The target was an ArsR/SmtB family transcription factor from Pseudomonadota: MENEDAISALGALAQGTRLDTFRLLVRHEPDGLAAGDIVRQLDVPQNTLSAHLGILARAGLVRSARHSRSIIYRVDLDGLRALTLF

The starting binder was an antibody Fv: VH: QVQLVQSGGEVKKPGASVKVSCKASGYTDTNYSISWVRQAPGQGLEWMGWILIEIGLTNYEQKFQGRVTMTTDTSTGTAYMELRSLTSDDTAVYYCAREPYYEDDDFGSFFLFVWGQGTTVTVSS VL: DIQLTQSPDSLAVSLGERATINCKSSQSAYDEFEGINRLAWYQQKPGQPPKLLIYWASTRASGVPDRFSGSGSGTDFTLTISSLQAEDVAVYYCQQHHKQWGTFGGGTKVDIK

Backbone model:
Amino acid sequence: MENEDAISALGALAQGTRLDTFRLLVRHEPDGLAAGDIVRQLDVPQNTLSAHLGILARAGLVRSARHSRSIIYRVDLDGLRALTLF
Amino acid sequence: QVQLVQSGGEVKKPGASVKVSCKASGYTDTNYSISWVRQAPGQGLEWMGWILIEIGLTNYEQKFQGRVTMTTDTSTGTAYMELRSLTSDDTAVYYCAREPYYEDDDFGSFFLFVWGQGTTVTVSS
Amino acid sequence: DIQLTQSPDSLAVSLGERATINCKSSQSAYDEFEGINRLAWYQQKPGQPPKLLIYWASTRASGVPDRFSGSGSGTDFTLTISSLQAEDVAVYYCQQHHKQWGTFGGGTKVDIK
């Protein structure tokens, strides 16, 4: 189970935009970023980013929370630890 | 509305493989996952794994690792689950099920909103 | 990993009376970041696939009658059918969906007394 989770996470990071998104969110811990901020900083189309965020979230690397009218994305620290100890 | 339609029931011998299909209709969106859940006669629900439709990324329950392969065909909106090296313990109804569609939030919520009708697999000599 | 224990295994309730089903998780289903409990309830009638009743511990899915309610937090959760109807005869399952995978409880069979 932990091994399969790590493999899923590595598969999720095996794409340039997803890797860049994850690294950007690491740099913005603990506050996180809204999708619009990620779009602006990485210069990617919003619908493309939304698909990538969904993949990262399903793989346990990214979490979201609603703050006011925005959804804030953060690194899932449990997912990051699983990768570093793997 | 999204519906999940599964392939028909199958009778297999021990040692064989089975491949169950699950076709989503009503949407062309591929930004979701399909979970596979089975239920042996008179038993509870047993989660087997999930697959992300768009990229084919999988996560398998440990019990099934090495025996299960989940795949997708995004051109037809079809997910597949193949279970190999069947034994009589694999006799069950196999369901596919889908998470609800959300905008850019709560992709990590894995409750199963839509269920296929189930595919009965019988493993007997 | 996470184990869900449902109680009782079976329950017989008179028509119109209240049915109470419990689900205990070996780990908290509370998601501190979103402030929700990631626990769902399903109904399965004979010969049918499961049907979602409750998600996030207490939110009723669309089309589910008001007599079904979910409560609880953390590790202890309850499904209540306030006035049992004949069509409610089924097996009920809880599911934890906090992690990347889902774990199901063993089920509770509800019958008319």
């Amino acid at each position: 189970m932990e091994n399969e989770d790590a493999i899923s996470a590595l598969g999720a990071l095996a794409q340039g935009t997803r890797l860049d998104t994850f690294r950007l969110l690491v740099r913005h811990e603990p506050d996180g970023l809204a999708a619009g901020d990620i779009v602006r900083q990485l210069d990617v189309p919003q619908n493309t980013l939304s698909a990538h965020l969904g993949i990262l979230a399903r793989a346990g690397l990214v979490r979201s929370a609603r703050h006011s009218r925005s959804i804030i994305y953060r690194v899932d620290l449990d997912g990051l630890r699983a990768l570093t100890l793997f | 509305q999204v519906q999940l339609v599964q392939s028909g029931g199958e009778v297999k011998k021990p040692g064989a493989s089975v491949k169950v299909s699950c076709k989503a209709s009503g949407y062309t969106d591929t930004n979701y996952s399909i979970s596979w859940v089975r239920q042996a006669p008179g038993q509870g629900l047993e989660w087997m794994g999930w697959i992300l439709i768009e990229i084919g990324l999988t996560n398998y329950e440990q019990k099934f690792q090495g025996r299960v392969t989940m795949t997708t065909d995004t051109s037809t909106g079809t997910a597949y689950m193949e279970l190999r090296s069947l034994t009589s313990d694999d006799t069950a109804v196999y369901y596919c099920a889908r998470e609800p569609y959300y905008e850019d939030d709560d992709f990590g919520s894995f409750f199963l909103f839509v269920w296929g009708q189930g595919t009965t697999v019988t493993v007997s000599s | 990993d996470i184990q869900l224990t449902q109680s009782p295994d079976s329950l017989a309730v008179s028509l119109g009376e209240r049915a109470t089903i419990n689900c205990k998780s070996s780990q908290s289903a509370y998601d501190e970041f979103e402030g929700i409990n990631r626990l769902a309830w399903y109904q399965q009638k004979p010969g049918q696939p499961p049907k979602l009743l409750i998600y996030w511990a207490s939110t009723r899915a669309s089309g589910v009658p008001d007599r079904f309610s979910g409560s609880g937090s953390g590790t202890d959760f309850t499904l209540t059918i306030s006035s049992l109807q004949a069509e409610d005869v089924a097996v009920y399952y809880c599911q934890q969906h906090h992690k990347q995978w889902g774990t199901f409880g063993g089920g509770t069979k509800v019958d008319i007394k």

The site centred on the target helix running through Ala51, Gly54, Ile55 and Arg58. On one side lay the N-terminal helix with Glu4, Asp5 and Ser8, and on the other were strands carrying Arg63, Ser64, Arg66 and Tyr73. CDR-H2 of the heavy chain (HC) spanned the two helices, and CDR-H3 reached from the central helix to the strands. On the light chain (LC), CDR-L1 met the strands and CDR-L3 lay near the target's N-terminus.

Binder residues are marked HC or LC and numbered sequentially along each chain, without an antibody scheme. All structures and shifts in binding here were predicted, not measured. Each trial was built on the best design so far, which I call the reference, and compared with it.

The first trial was HC Glu54Ile, and basically it pushed predicted binding far downward. The CDR-H2 glutamate had only grazed target Ala51, yet the isoleucine variant could not be placed reliably on the target. So faint a contact does not explain the loss, though the loop may prefer a polar residue here.

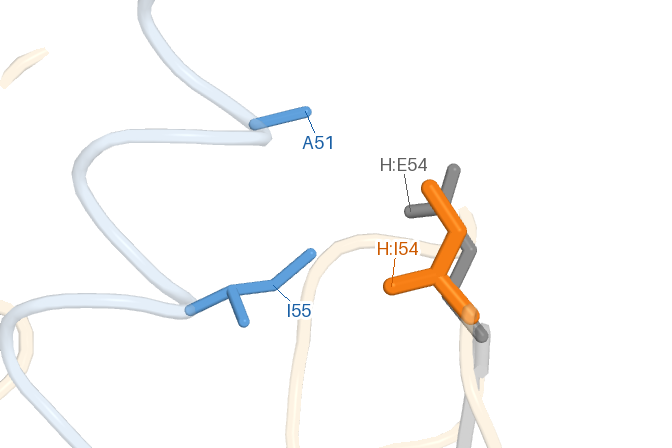
HC Glu54Ile beside target Ala51 and Ile55, with the old side chain gray, the new one orange and target residues blue. In every panel, a dashed line is a polar contact in that particular model; the description keeps to bonds found in a majority of the models.

Once HC Leu52Ile was made, the modelled interaction was strengthened, and this variant became the reference. Both side chains rested against target Ile55 and Arg58 from CDR-H2. Isoleucine is the same size as leucine but branches closer to the backbone, so it may have fitted that surface more snugly without needing a new partner.

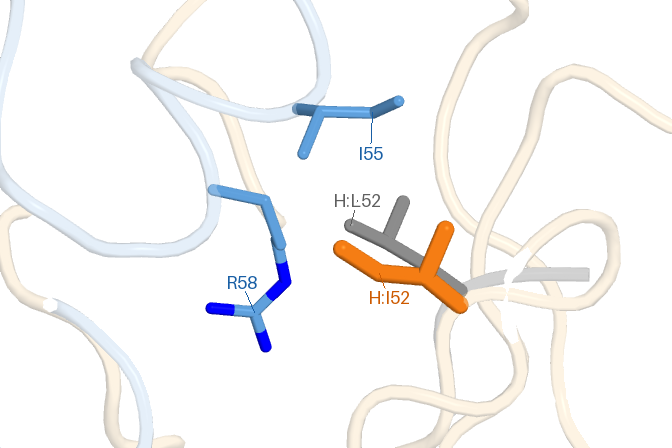
HC Leu52Ile with target Ile55 and Arg58.

The next trial combined HC Leu57Ile, Tyr102Asp and Phe110Gln. According to the prediction, it bound far worse than the reference. HC Leu57 had covered target Ser8, Gly11 and Ala12, while in CDR-H3, HC Tyr102 lay on target Gly54 and HC Phe110 on target Arg58. The variant had no dependable pose. Trading two rings for polar groups while reshaping a third contact plausibly cost too much packing, but the blame could not be divided.

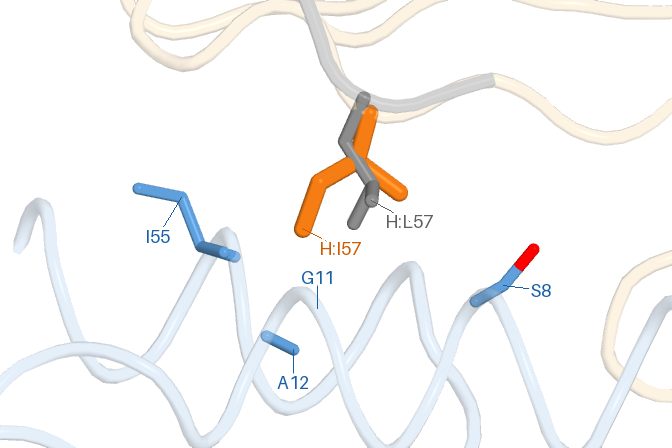
HC Leu57Ile overlaid on the earlier pose, with target Ser8, Gly11, Ala12 and Ile55.

HC Leu57Asn, tried alone, sent computed binding steeply downward. The leucine had lain across target Ser8, Gly11 and Ala12, small residues that leave a shallow patch on the helix, and no convincing complex emerged without it. Asparagine has a similar outline, but its amide is costly to bury without hydrogen-bond partners, which suggests that this patch needs nonpolar cover.

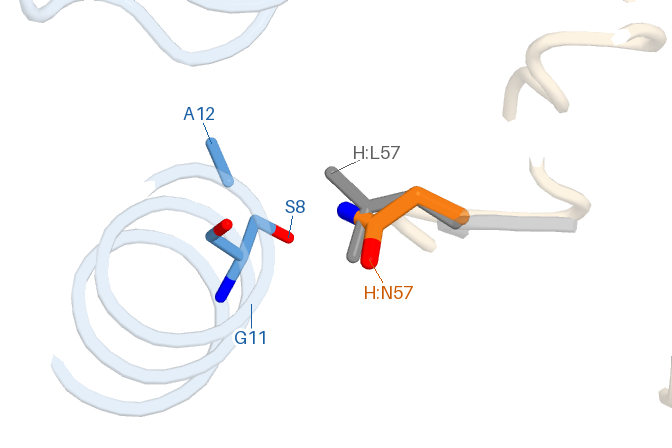
HC Leu57Asn overlaid on the earlier pose, with target Ser8, Gly11 and Ala12.

With HC Asp106Gly, HC Gly108Tyr and LC Gly102Phe made together, the predicted interaction grew stronger, and all three were carried forward. None of the old residues had held a steady contact with the target. Now HC Gly106 formed a backbone hydrogen bond with target Ser64, and HC Tyr108 settled against target Leu53, Gly54, Ala57, Ser64 and Tyr73. LC Phe102 only brushed target Arg58, while its neighbour LC Trp101 gained packing against target Asp5. A ring filling the space between helix and strands is an appealing explanation, perhaps helped by a flexible glycine nearby, but none of these changes was tested alone.

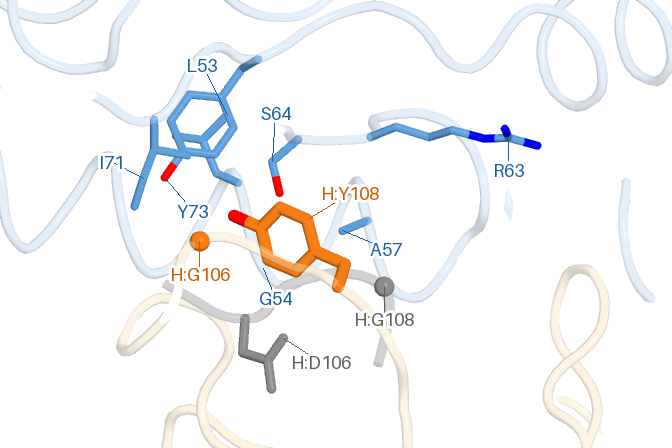
HC Gly108Tyr and Asp106Gly with target Leu53, Gly54, Ala57, Ser64 and Tyr73.

The HC Ile52Tyr variant was predicted to bind far worse than the reference. Isoleucine had fitted against target Ile55 and Arg58, whereas tyrosine left the binding pose uncertain. Since leucine and isoleucine were both accommodated here, the likeliest reading is that a long, rigid phenol exceeded the available room.

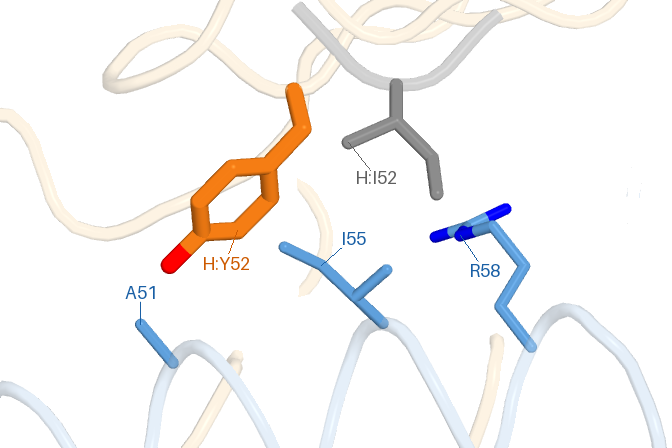
HC Ile52Tyr with target Ala51, Ile55 and Arg58.

HC Phe110Gln, this time on its own, pushed predicted binding downward. The ring had leaned on target Ala57 and Arg58, and glutamine found no lasting partner. HC Tyr108 also lost its packing on target Gly54 and Tyr73. New contacts appeared, from HC Asn59 to target Glu4, HC Tyr101 to target Ala51 and HC Phe107 to target Ala57, but did not make up the difference. The phenylalanine probably helped position CDR-H3 as well as touching the target.

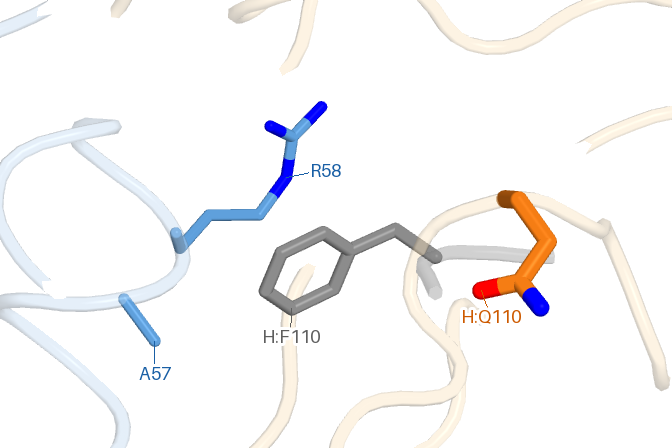
HC Phe110Gln with target Ala57 and Arg58.

Once HC Ile55Trp was made, the computed interaction was severely undermined. This CDR-H2 isoleucine had met the target's own Ile55 in a simple aliphatic contact, and the tryptophan variant yielded no trustworthy pose. Both side chains are hydrophobic, so the bulk and flat shape of the indole were the more probable trouble.

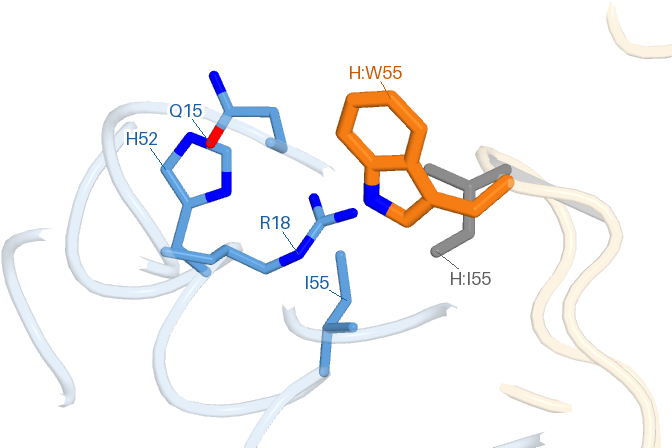
HC Ile55Trp overlaid on the earlier pose, with target Gln15, Arg18, His52 and Ile55.

According to the prediction, the LC Trp101Arg variant bound better than the reference, which it replaced. Tryptophan in CDR-L3 had packed against target Asp5 and hydrogen-bonded to it. Arginine formed a salt bridge with the same aspartate and also lay against target Met1. A flexible, positive side chain seems a better match for this acidic stretch of the target.

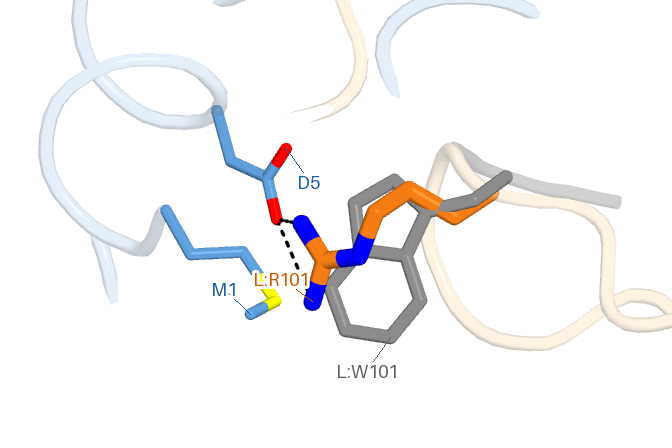
LC Trp101Arg with target Met1 and Asp5.

Basically, HC Trp50Tyr moved predicted binding nowhere, so the tryptophan stayed. Either ring, at the start of CDR-H2, packed against target Arg58. Aromatic faces pair well with arginine, and the smaller one was apparently enough.

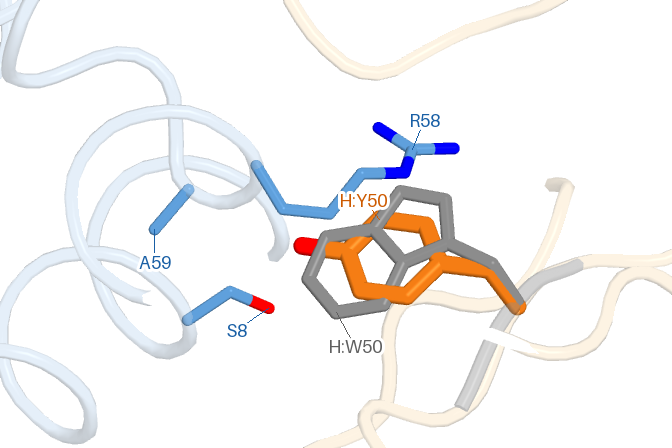
HC Trp50Tyr with target Ser8, Arg58 and Ala59.

After HC Asp105Gly, the modelled interaction remained much as in the reference, and the change was not kept. A salt bridge from CDR-H3 to target Arg66 gave way to a glancing touch. Ion pairs often gain little over the hydration they replace, which may be why this one was dispensable.

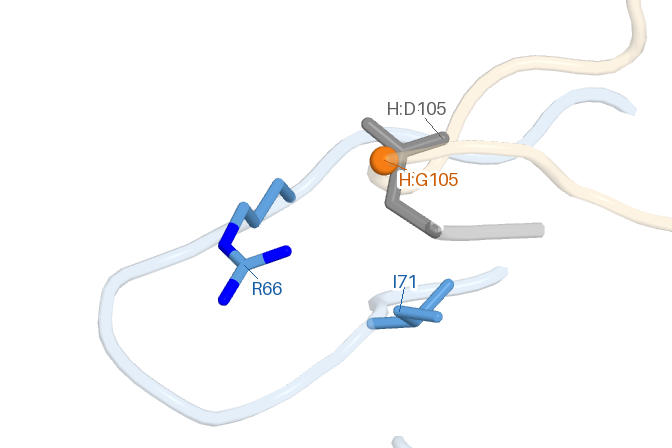
HC Asp105Gly with target Arg66 and Ile71.

A variant carrying HC Ile52Leu, HC Phe107Leu and LC Phe33Tyr was predicted to bind about as well as the reference and was not adopted. HC Leu52 still met target Ile55 and Arg58. HC Phe107 had by now been only skimming target Ser64 and Arg66, whereas leucine there packed against target Ser64, Ala65 and Ile71. LC Tyr33 kept the phenylalanine's contacts with target Arg63 and Arg74 but lost those with Ser64 and Ala65. Since the first change undid an earlier improvement, gains and losses may have cancelled.

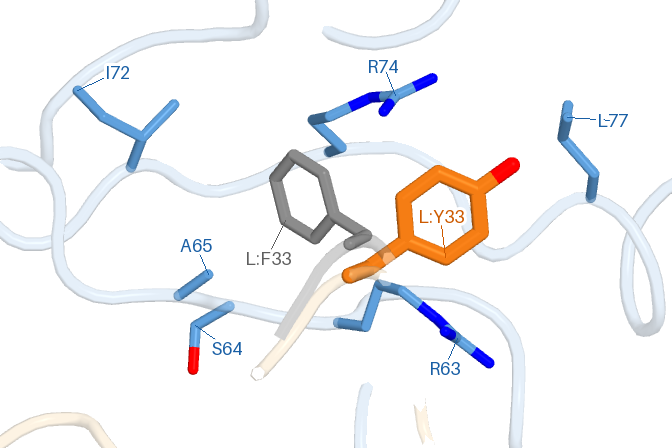
LC Phe33Tyr with target Arg63, Ser64, Ala65 and Arg74.

LC Phe33Leu left computed binding about level, and the reference stood. From CDR-L1, leucine still reached target Arg63, Ala65 and Arg74, giving up only Ser64. This part of the strands appeared to accept nonpolar packing without requiring a ring.

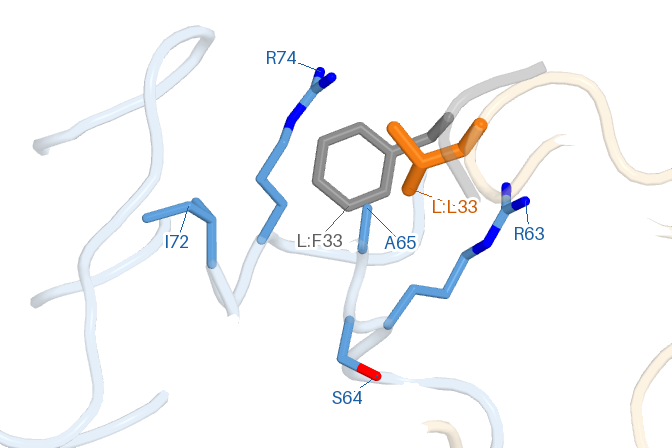
LC Phe33Leu with target Arg63, Ser64, Ala65 and Arg74.

Once HC Trp50Glu, LC Phe33Asp and LC Gln100Lys were made, the predicted interaction was greatly weakened. The two rings had packed against target arginines, and LC Gln100 had hydrogen-bonded to the backbone of target Asp5 and Ala59, and through its own backbone to Arg58. No reliable pose remained. Acids near arginines look attractive on paper, but short carboxylates cannot supply a ring's broad surface. The lysine could equally have been responsible, by disturbing the glutamine's hydrogen bonds.

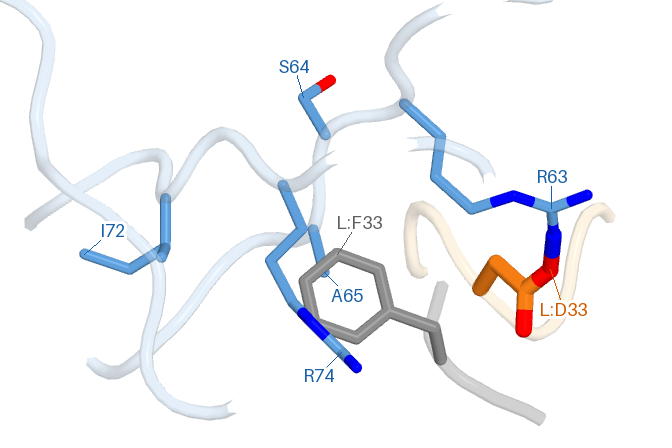
LC Phe33Asp with target Arg63, Ser64, Ala65 and Arg74.

By the prediction, the HC Ser33Thr variant bound much like the reference, so serine was retained. In CDR-H1, threonine turned what had become a marginal touch on target Arg58 into proper packing, and HC Asn59 gained a hydrogen bond to target Ser8. The extra contacts brought no clear benefit, a reminder that they do not simply add up.

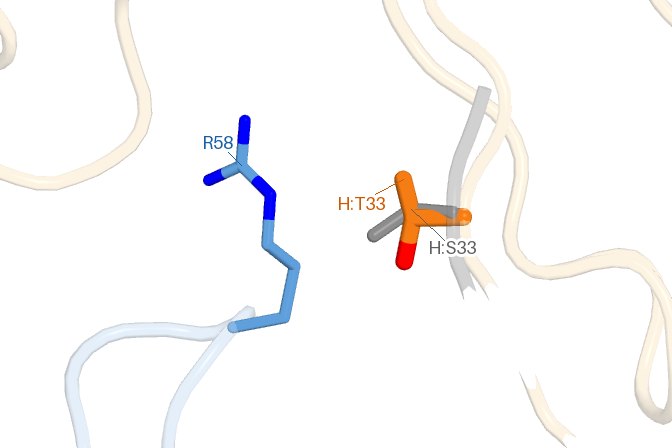
HC Ser33Thr with target Arg58.

HC Asp104Ser pushed expected binding neither up nor down and was left behind. In the starting design this CDR-H3 aspartate had hydrogen-bonded to target Ser50 and Tyr73, but in the reference it no longer held a steady contact. Serine held none either, so there was presumably little to lose.

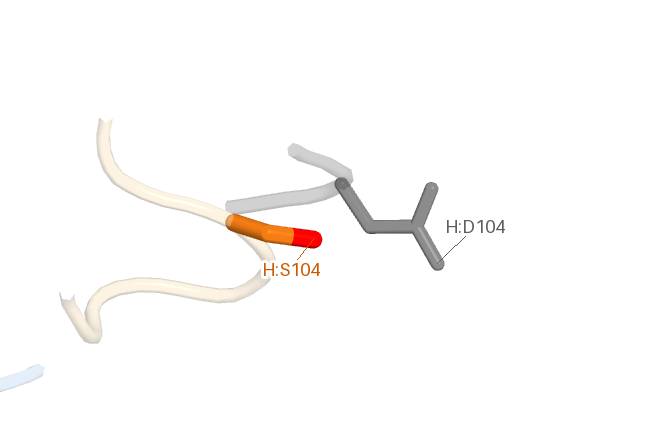
HC Asp104Ser, with no target residue near enough to draw.

With HC Asn59Arg, HC Phe107Gln and LC Glu34His in place, the modelled interaction was badly undermined. HC Asn59 had hydrogen-bonded to target Asp5, and HC Phe107 had lightly touched target Ser64 and Arg66. LC Glu34 had rested on target Ser64 and Ala65, with a hydrogen bond to the Ser64 backbone. The variant could not be positioned with confidence. Crowding by the arginine or loss of the glutamate's bond could each account for that, and the trial did not separate them.

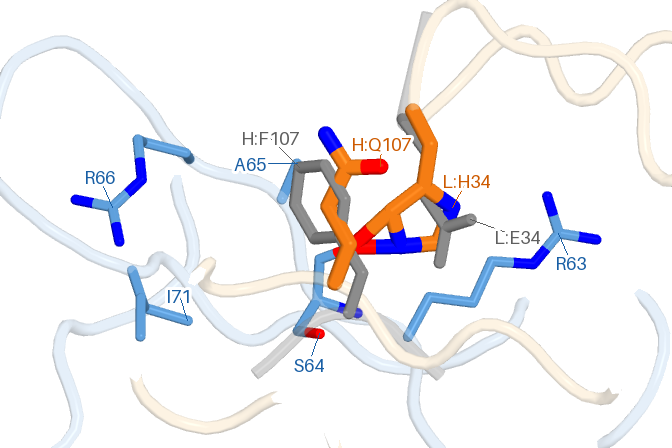
LC Glu34His and HC Phe107Gln with target Arg63, Ser64, Ala65, Arg66 and Ile71.

According to the prediction, the HC Tyr102Glu variant bound about the same as the reference, which stayed in place. Tyrosine had packed against target Ser50 and hydrogen-bonded to the backbone of target Ser50 and Gly54, while glutamate made no persistent contact. Neighbouring HC Tyr101 picked up packing on target Ile55, which may have compensated.

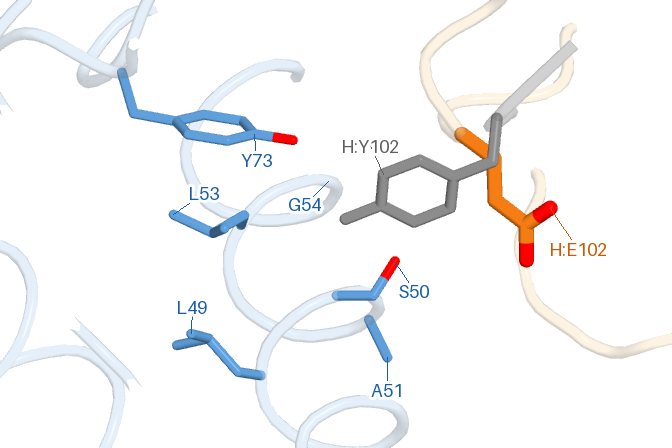
HC Tyr102Glu with target Ser50, Ala51, Leu53 and Gly54.

The best design overall carried HC Leu52Ile, Asp106Gly and Gly108Tyr together with LC Trp101Arg and Gly102Phe. It was predicted to bind far better than the start, with a confidently modelled interface.

Its sequence was: VH: QVQLVQSGGEVKKPGASVKVSCKASGYTDTNYSISWVRQAPGQGLEWMGWIIIEIGLTNYEQKFQGRVTMTTDTSTGTAYMELRSLTSDDTAVYYCAREPYYEDDGFYSFFLFVWGQGTTVTVSS VL: DIQLTQSPDSLAVSLGERATINCKSSQSAYDEFEGINRLAWYQQKPGQPPKLLIYWASTRASGVPDRFSGSGSGTDFTLTISSLQAEDVAVYYCQQHHKQRFTFGGGTKVDIK

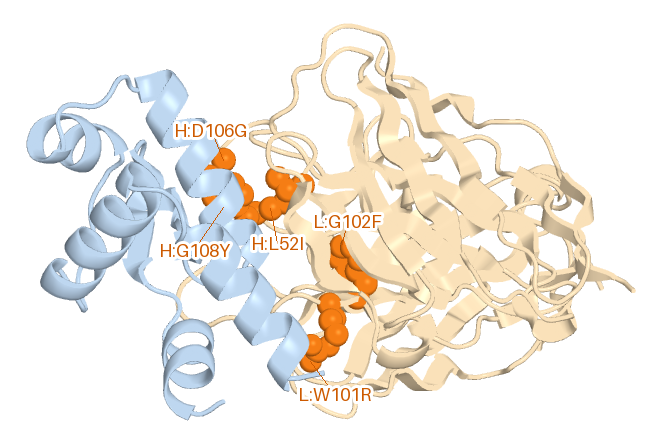
The whole final complex, with the target pale blue, the binder pale orange and side chains that differ from the start as orange spheres.

For this target, the predictions favored compact aliphatic side chains over the two helices: isoleucine at HC 52 and HC 55 against target Ile55, and leucine at HC 57 over target Ser8, Gly11 and Ala12. Around target Arg58 they favored aromatic packing, with phenylalanine at HC 110 and either tryptophan or tyrosine at HC 50. HC Glu99 supplied a salt bridge to that arginine, though it was never varied.

Toward the edges, they favored arginine at LC 101 for target Asp5, and phenylalanine or leucine at LC 33 on the strands. Tyrosine at HC 108, bridging helix and strands, was favored as part of a set with HC Gly106 and LC Phe102. The hydrogen-bonding residues HC Asn59, LC Glu34 and LC Gln100 are prudent to keep, although they were only replaced in combinations. HC 33, 102, 104 and 105 each tolerated the single change tried there.

The predictions argued against large rings at HC 52 and HC 55, polar amides in place of the hydrophobic residues at HC 57 and HC 110, and isoleucine at HC 54. They also disfavored the one trial that swapped several contacting residues for charged ones at once, even with target arginines close by.